# A minibinder against a DUF1801 domain-containing protein

The target is a DUF1801 domain-containing protein from Sphingomonadaceae.

Target sequence: MQTAGDRNAASVEAYIDSIDEKRRDEFRAAFDSLSAQVPDGYDLNMTWGFPTFEVPMDVSGPTYNKKPLMFAALAAQKNHLGLYVMCAYMSEDRMARLEQAWKAHGSKLDRGKACIRFKSNDEVPWDAVGREIDLTPAEFADAATKARDEAIGKGKRA

Starting binder sequence: GDEALAAIINRRAPELPPDVRRYLIRVYRQDIIEAVEQGSDDEDMEVYLLFIASDAPEEEDAKQ

The two are predicted to dock like this:
Amino acid sequence: MQTAGDRNAASVEAYIDSIDEKRRDEFRAAFDSLSAQVPDGYDLNMTWGFPTFEVPMDVSGPTYNKKPLMFAALAAQKNHLGLYVMCAYMSEDRMARLEQAWKAHGSKLDRGKACIRFKSNDEVPWDAVGREIDLTPAEFADAATKARDEAIGKGKRA
Amino acid sequence: GDEALAAIINRRAPELPPDVRRYLIRVYRQDIIEAVEQGSDDEDMEVYLLFIASDAPEEEDAKQ
């Protein structure tokens, strides 16, 4: 029985089809919810091995690793679903507001470094996610540049 | 310290050149350590490392 999505899938639809039947409908519901919150202008691809909303290359320009800048993504992992919202990763304030929103929703925010873990779509306050990721591709690309500049300043002083 | 961090980066994001790995360790040292201590899984670590690598300057090695 396969419990994680196929990171080698050639399309979003193939990725979803690779998910264990018990979890496929739940993943689809979460993906639809995320898609509804992501602003217009992002491309949806499998660049990172799961459905990923990414900044178009003509907006961000080339990056060192030649991959488009990731904005948000959803992965089916062995024991949970993984939500990646990179603007919240880059902002302590956004992450703190999401934690408060999870609590108000009756859930506890369970996170790693870059992902928020959940098992059921009902755990996620998607309207709050939408408020925190309400950035155009250009706005997000600018935010990522600012976060990099801040990290460089901290590293040099440290 | 740095040897352990380099091994983590090389295992999770082997496509990154050595100068990019050195840049990540120099700029993001404590952030990477925190990610390891949080128990981030292999997929989470890969996504994180490749995301922060996207800001590495191509000419970083000229400064070293």

All structures and binding outcomes here are computer predictions, not measurements.

## Helix 3 and its flanking contacts

The first mutant combines D44A and L50V in the binder's third helix. Asp44 hydrogen-bonds to the target backbone from Lys113 to Cys115, and Leu50 rests against target Trp48. The pair is predicted to destabilize the complex. No reliable pose emerges, but alanine cannot make aspartate's side-chain hydrogen bonds and valine has less reach than leucine, so either could contribute.

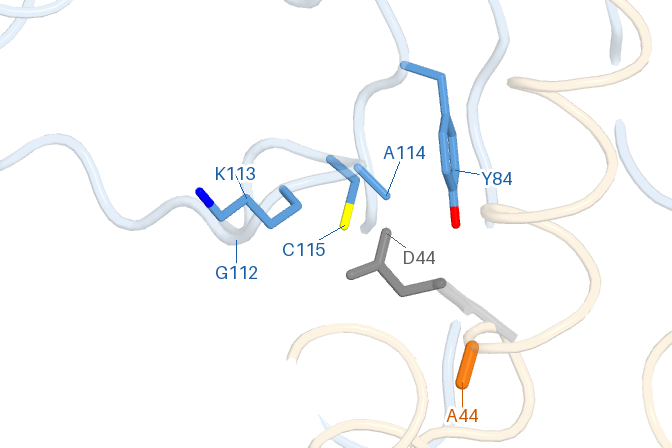
D44A beside target Lys113, Ala114 and Cys115, with the old side chain gray, the new one orange and target residues blue. These views use one predicted model apiece and draw its polar contacts as dashes; some don't hold up in repeat predictions, and the text doesn't count them.

The next mutant carries V20A, E34P, A56S and E58Q. Binder Val20 and Glu58 lie against target Tyr64, which Ala56 grazes, while binder Glu34 just reaches target Lys113. Destabilization is predicted, and the binder's placement is uncertain. Proline may disturb helix 2, although its effect cannot be separated from the changes around Tyr64.

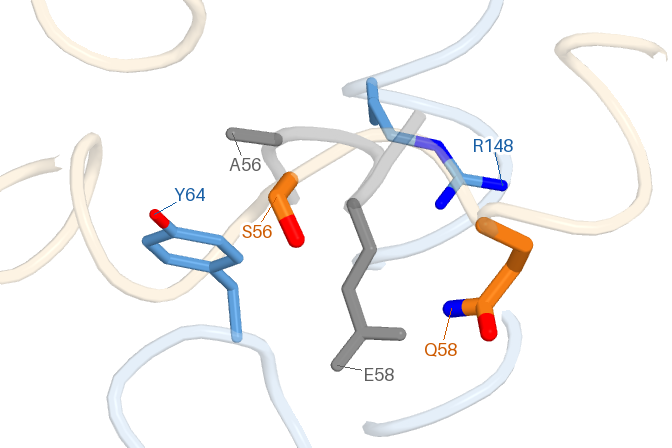
A56S and E58Q, laid onto the parent pose, near target Tyr64 and Arg148.

E15D, E43N, F51I and I52M come together. Binder Phe51 sits among target Leu69, Met86, Tyr89, Met90 and Phe140, and binder Glu43 pairs with target Arg7 while contacting Phe50 and Gln77. Glu15 and Ile52 only brush target Lys67 and Tyr89, respectively. The complex is predicted to be less stable, with no dependable pose. A poorly filled hydrophobic pocket and a lost salt bridge are both plausible causes.

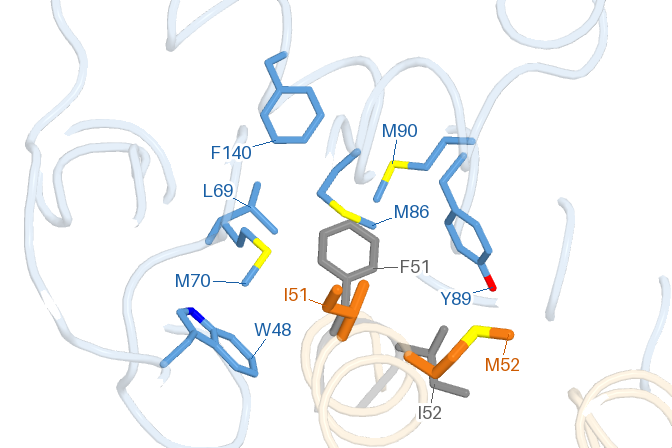
F51I and I52M with target Leu69, Met86, Tyr89, Met90 and Phe140.

Another mutant introduces D31I, V47A, Y48L and D55P. Binder Asp31 and Tyr48 both engage target Tyr89 and Lys113, Val47 nestles against target Phe50, Met70 and Tyr84, and Asp55 touches target Arg148. These edits are predicted to destabilize the complex, leaving the new contacts unresolved. Possible costs include the missing charge at 31, a cavity at 47 and proline in helix 3.

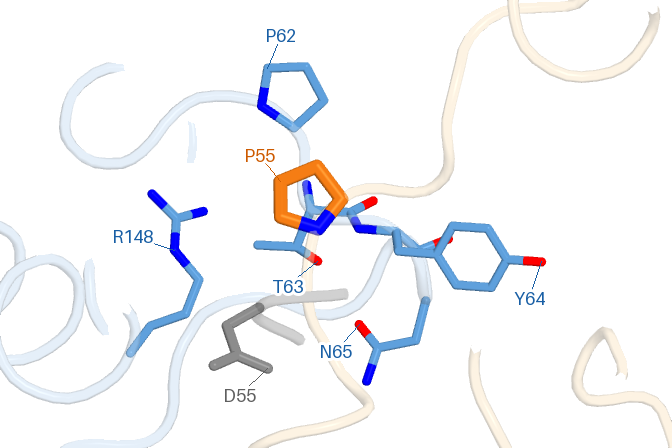
D55P, laid onto the parent pose, near target Thr63, Tyr64 and Arg148.

D31I is then paired with F51Y. Binder Asp31 hydrogen-bonds to target Tyr89 and forms a salt bridge with Lys113, while binder Phe51 occupies the hydrophobic pocket. The prediction is a destabilized complex without a trustworthy pose. Isoleucine cannot keep those polar bonds, and tyrosine may bury an unpaired hydroxyl. The starting binder remains the parent sequence.

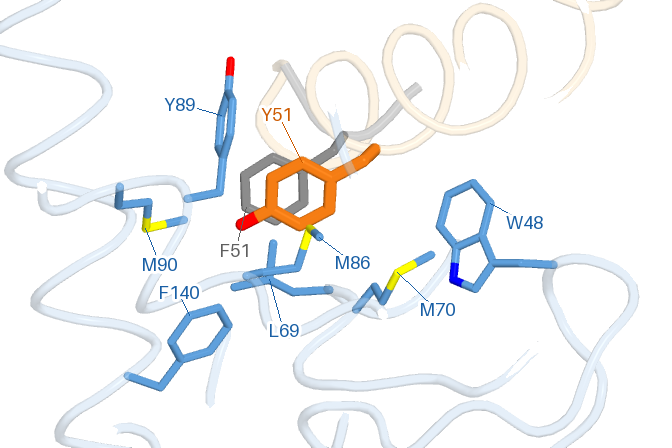
F51Y among target Met86, Tyr89, Met90 and Phe140.

## Around the hydrophobic pocket and target Arg148

D55I alone replaces the binder aspartate that lies against target Arg148 at the end of helix 3. It is predicted to stabilize the complex greatly and enters the parent sequence. Ile55 keeps the Arg148 contact, adds a backbone hydrogen bond to it and reaches target Leu69, while binder Pro57 gains target Ile152. Despite the nearby positive charge, this site appears to prefer a nonpolar group that can cover leucine and arginine's aliphatic stem.

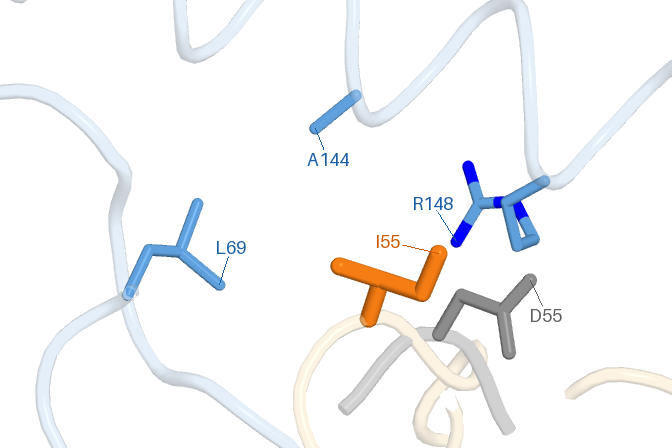
D55I with target Leu69, Ala144 and Arg148.

On this background come E43K, Y48I, F51N and E58Q. Binder Glu43 pairs with target Arg7, Tyr48 meets target Tyr89 and Lys113, Phe51 fills the pocket, and Glu58 skims target Pro62 and Tyr64. A large destabilization is predicted, and the binder cannot be placed reliably. Lysine facing arginine and a polar amide among methionines are the likeliest liabilities, though neither is isolated.

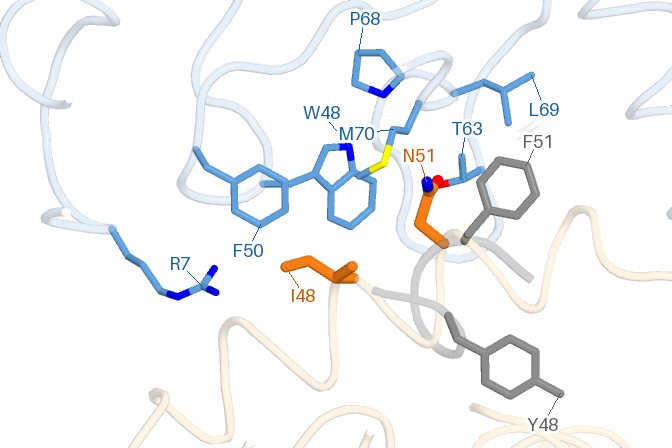
F51N and Y48I with target Trp48, Phe50, Leu69 and Met70.

A56P alters a binder loop residue resting on target Tyr64. Predicted stability is essentially unchanged, and the edit is not kept. The pose shifts so that Pro56 meets target Ser60 and Thr63 and makes a backbone hydrogen bond to Arg148, while binder Ile55 loses its own. The gains and losses seem to cancel.

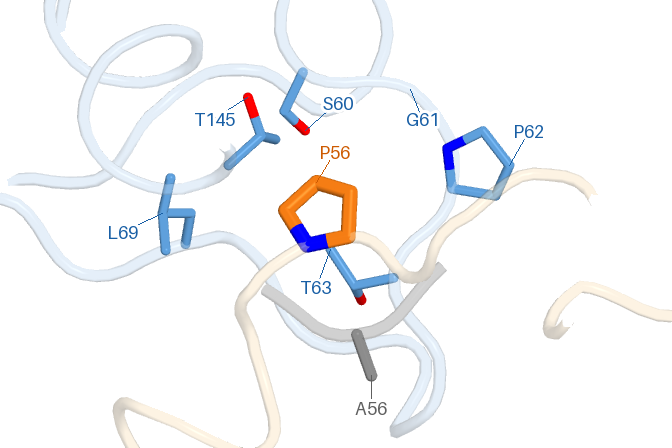
A56P near target Ser60 and Thr63, with the old binder laid onto the new pose.

## The loops bearing target Lys113 and Tyr64

The following mutant joins D44E to D61V. Binder Asp44 bonds to the target backbone at Lys113 to Cys115, whereas binder Asp61 has no lasting partner. Together the edits are predicted to stabilize the complex, and both are carried forward. Glu44 trades the backbone bonds for a salt bridge with target Arg117 and a hydrogen bond to His80, and Val61 settles against target Tyr64. The longer acid, the added nonpolar contact or both could account for the gain.

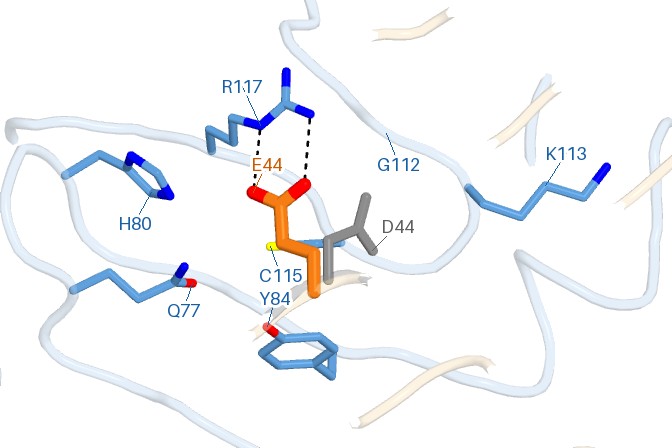
D44E with target His80, Lys113, Cys115 and Arg117.

D19Y changes a helix 2 aspartate at the fringe of target Tyr64. This mutant is predicted to destabilize the complex. Tyr19 remains just as peripheral, while binder Glu43 loses packing with target Arg7 and Phe50, and binder Ser54 loses its backbone hydrogen bond with Tyr64. The local contacts do not explain the result, so the cost may be indirect.

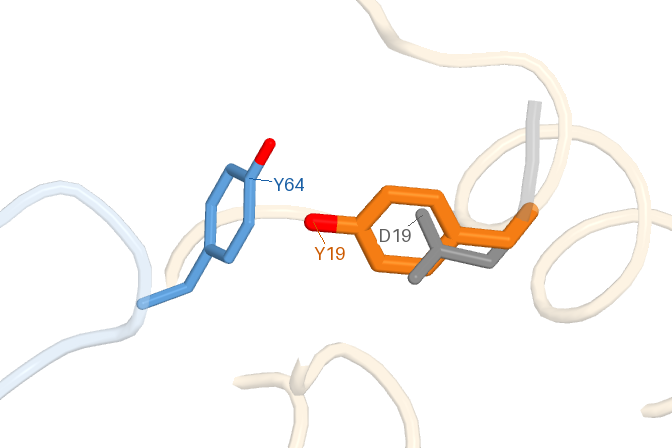
D19Y beside target Tyr64.

D31E, D41T, Y48L and I52L are applied together. Binder Asp31 pairs with target Lys113, Asp41 hydrogen-bonds to target Gln77, Tyr48 contacts target Tyr89 and Lys113, and Ile52 also touches Tyr89. Stabilization is predicted, making this the parent sequence. Glu31 keeps the salt bridge and adds packing and a hydrogen bond with Tyr89. Leu48 retains both partners, while Thr41 and Leu52 make only glancing contacts. A better fit around Tyr89 is plausible, but no single edit can be credited.

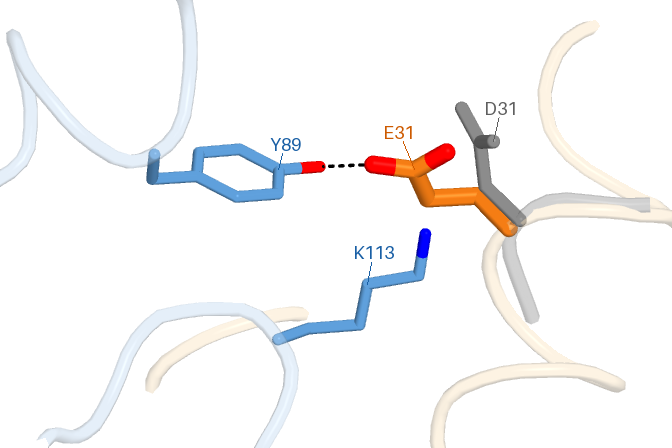
D31E with target Tyr89 and Lys113.

## The edges at target Ile152 and Trp48

V27M and L50F enlarge two binder residues: Val27, against target Ala151 and Ile152, and Leu50, which touches target Trp48 and makes a backbone hydrogen bond to Asn65. The modelled complex is destabilized. Met27 keeps only Ile152 and Phe50 only Trp48, while binder Phe51 and Ile55 lose target Met70 and Leu69, respectively. Extra bulk at the edges may loosen the central packing.

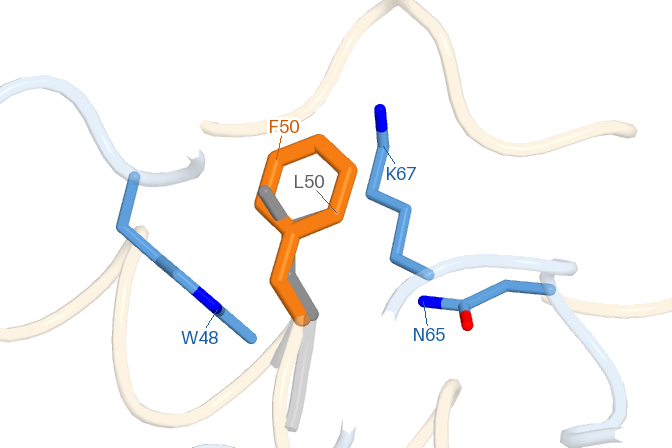
L50F with target Trp48, Asn65 and Lys67.

V27R and V61L replace the binder valines facing, respectively, the target's Ala151–Ile152 patch and Tyr64. They are predicted to destabilize the complex. Leu61 still meets Tyr64, but Arg27 exchanges its packing for a hydrogen bond to the backbone of target Arg148, and binder Tyr23 and Tyr28 lose the patch too. Both substitutions at 27 suggest that a compact side chain fits best, though neither is tested alone.

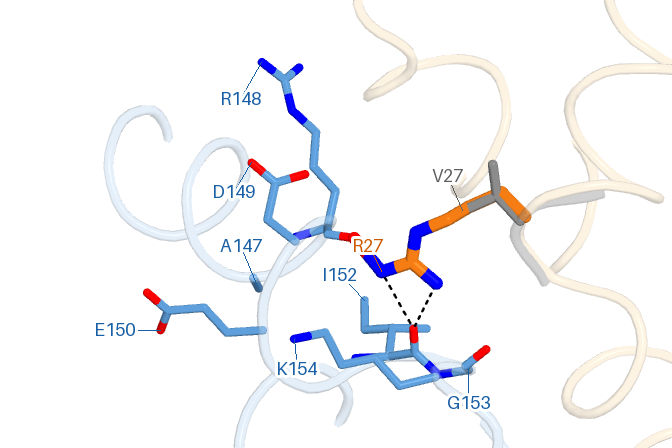
V27R near target Arg148, Asp149 and Ile152.

E46Q and P57R affect binder Glu46, salt-bridged to target Arg7, and Pro57, which leans on target Arg148 and Ile152. The predicted effect is neutral, so the parent sequence stands. Gln46 still hydrogen-bonds to Arg7. Arg57 keeps the packing and pairs with target Asp149, but repulsion from Arg148 may offset that attraction.

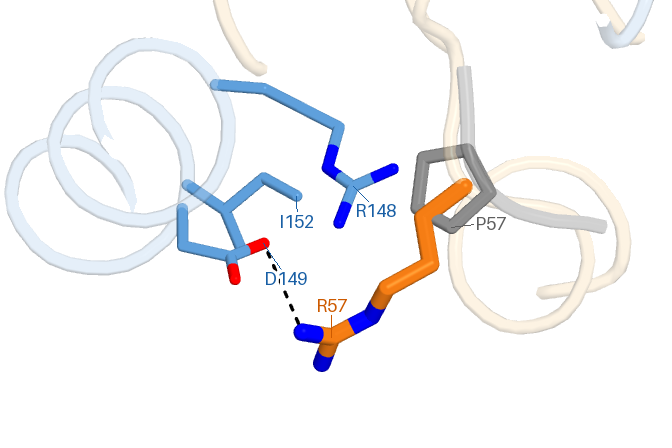
P57R with target Arg148, Asp149 and Ile152.

## The target's basic rim

A further mutant contains E44M, L52A, V61K and K63R. Binder Glu44 engages target His80, Cys115 and Arg117, Leu52 grazes target Tyr89, Val61 covers target Tyr64, and Lys63 lies near target Lys156. The set is predicted to destabilize the complex severely, and no credible pose results. Losing the acid at 44 and putting charge at 61 probably matter most, since both replace residues with established contacts.

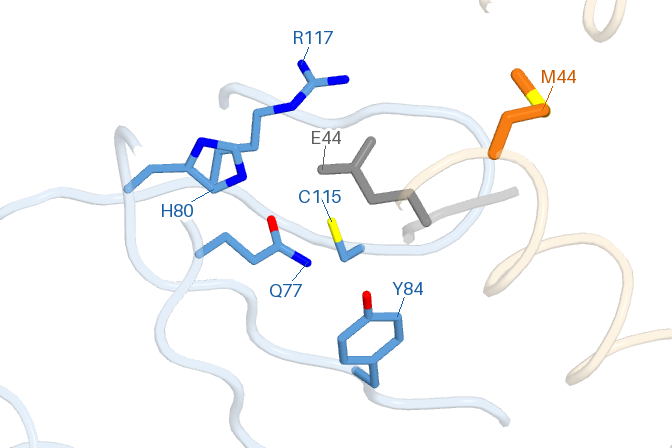
E44M near target His80, Cys115 and Arg117.

E31D by itself shortens the binder acid that engages target Tyr89 and Lys113. The complex is predicted to be about as stable as before, and Glu31 stays. Asp31 makes the same hydrogen bond and salt bridge, suggesting that length matters little here and that D31E alone does not explain the earlier gain.

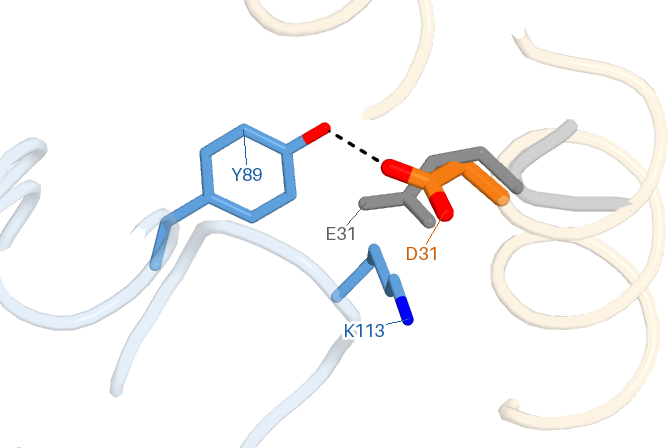
E31D with target Tyr89 and Lys113.

E31D also appears with R21K, L50Q and E58P. Binder Arg21 has no persistent target contact, Glu31 holds target Tyr89 and Lys113, Leu50 meets target Trp48 and Asn65, and Glu58 touches target Tyr64. Predicted stability hardly moves, and none of the edits is retained. Lys21 stays clear of the target and the other replacements preserve their contacts, so positions 50 and 58 appear to tolerate some change in chemistry.

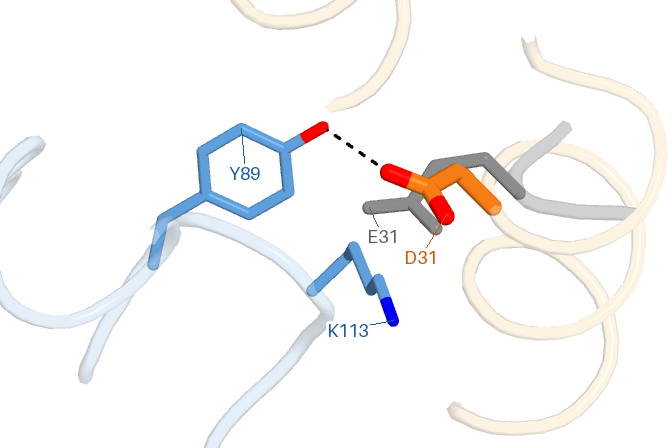
E31D in the combined mutant, beside target Tyr89 and Lys113.

## The interface as a whole

The best design carries D31E, D41T, D44E, Y48L, I52L, D55I and D61V, which together are predicted to stabilize the complex greatly relative to the start.

Final binder sequence: GDEALAAIINRRAPELPPDVRRYLIRVYRQEIIEAVEQGSTDEEMEVLLLFLASIAPEEEVAKQ

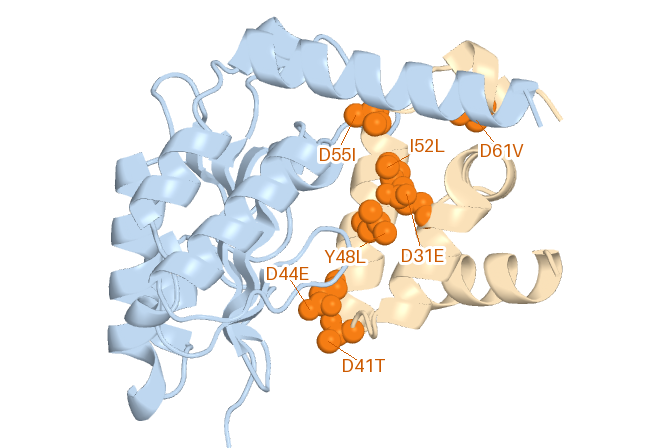
The final complex, with the target pale blue, the binder pale orange and side chains that differ from the start as orange spheres.

The predictions favor a nonpolar face on binder helix 3. The clearest evidence is for Ile55, against target Leu69 and Arg148. Phe51 in the methionine-rich pocket and Val47 against target Phe50, Met70 and Tyr84 complete the core, though they are only ever edited in combination. At the edges, the favored binder places compact Val27 against target Ala151 and Ile152, and Val61 against target Tyr64.

Around this core, the predictions favor acids facing the target's basic residues: Glu44 toward Arg117, Glu43 toward Arg7, and either glutamate or aspartate at 31 toward Lys113. They disfavor tyrosine at binder position 19, as well as combinations that replace Phe51, remove those acids or enlarge the side chain at 27.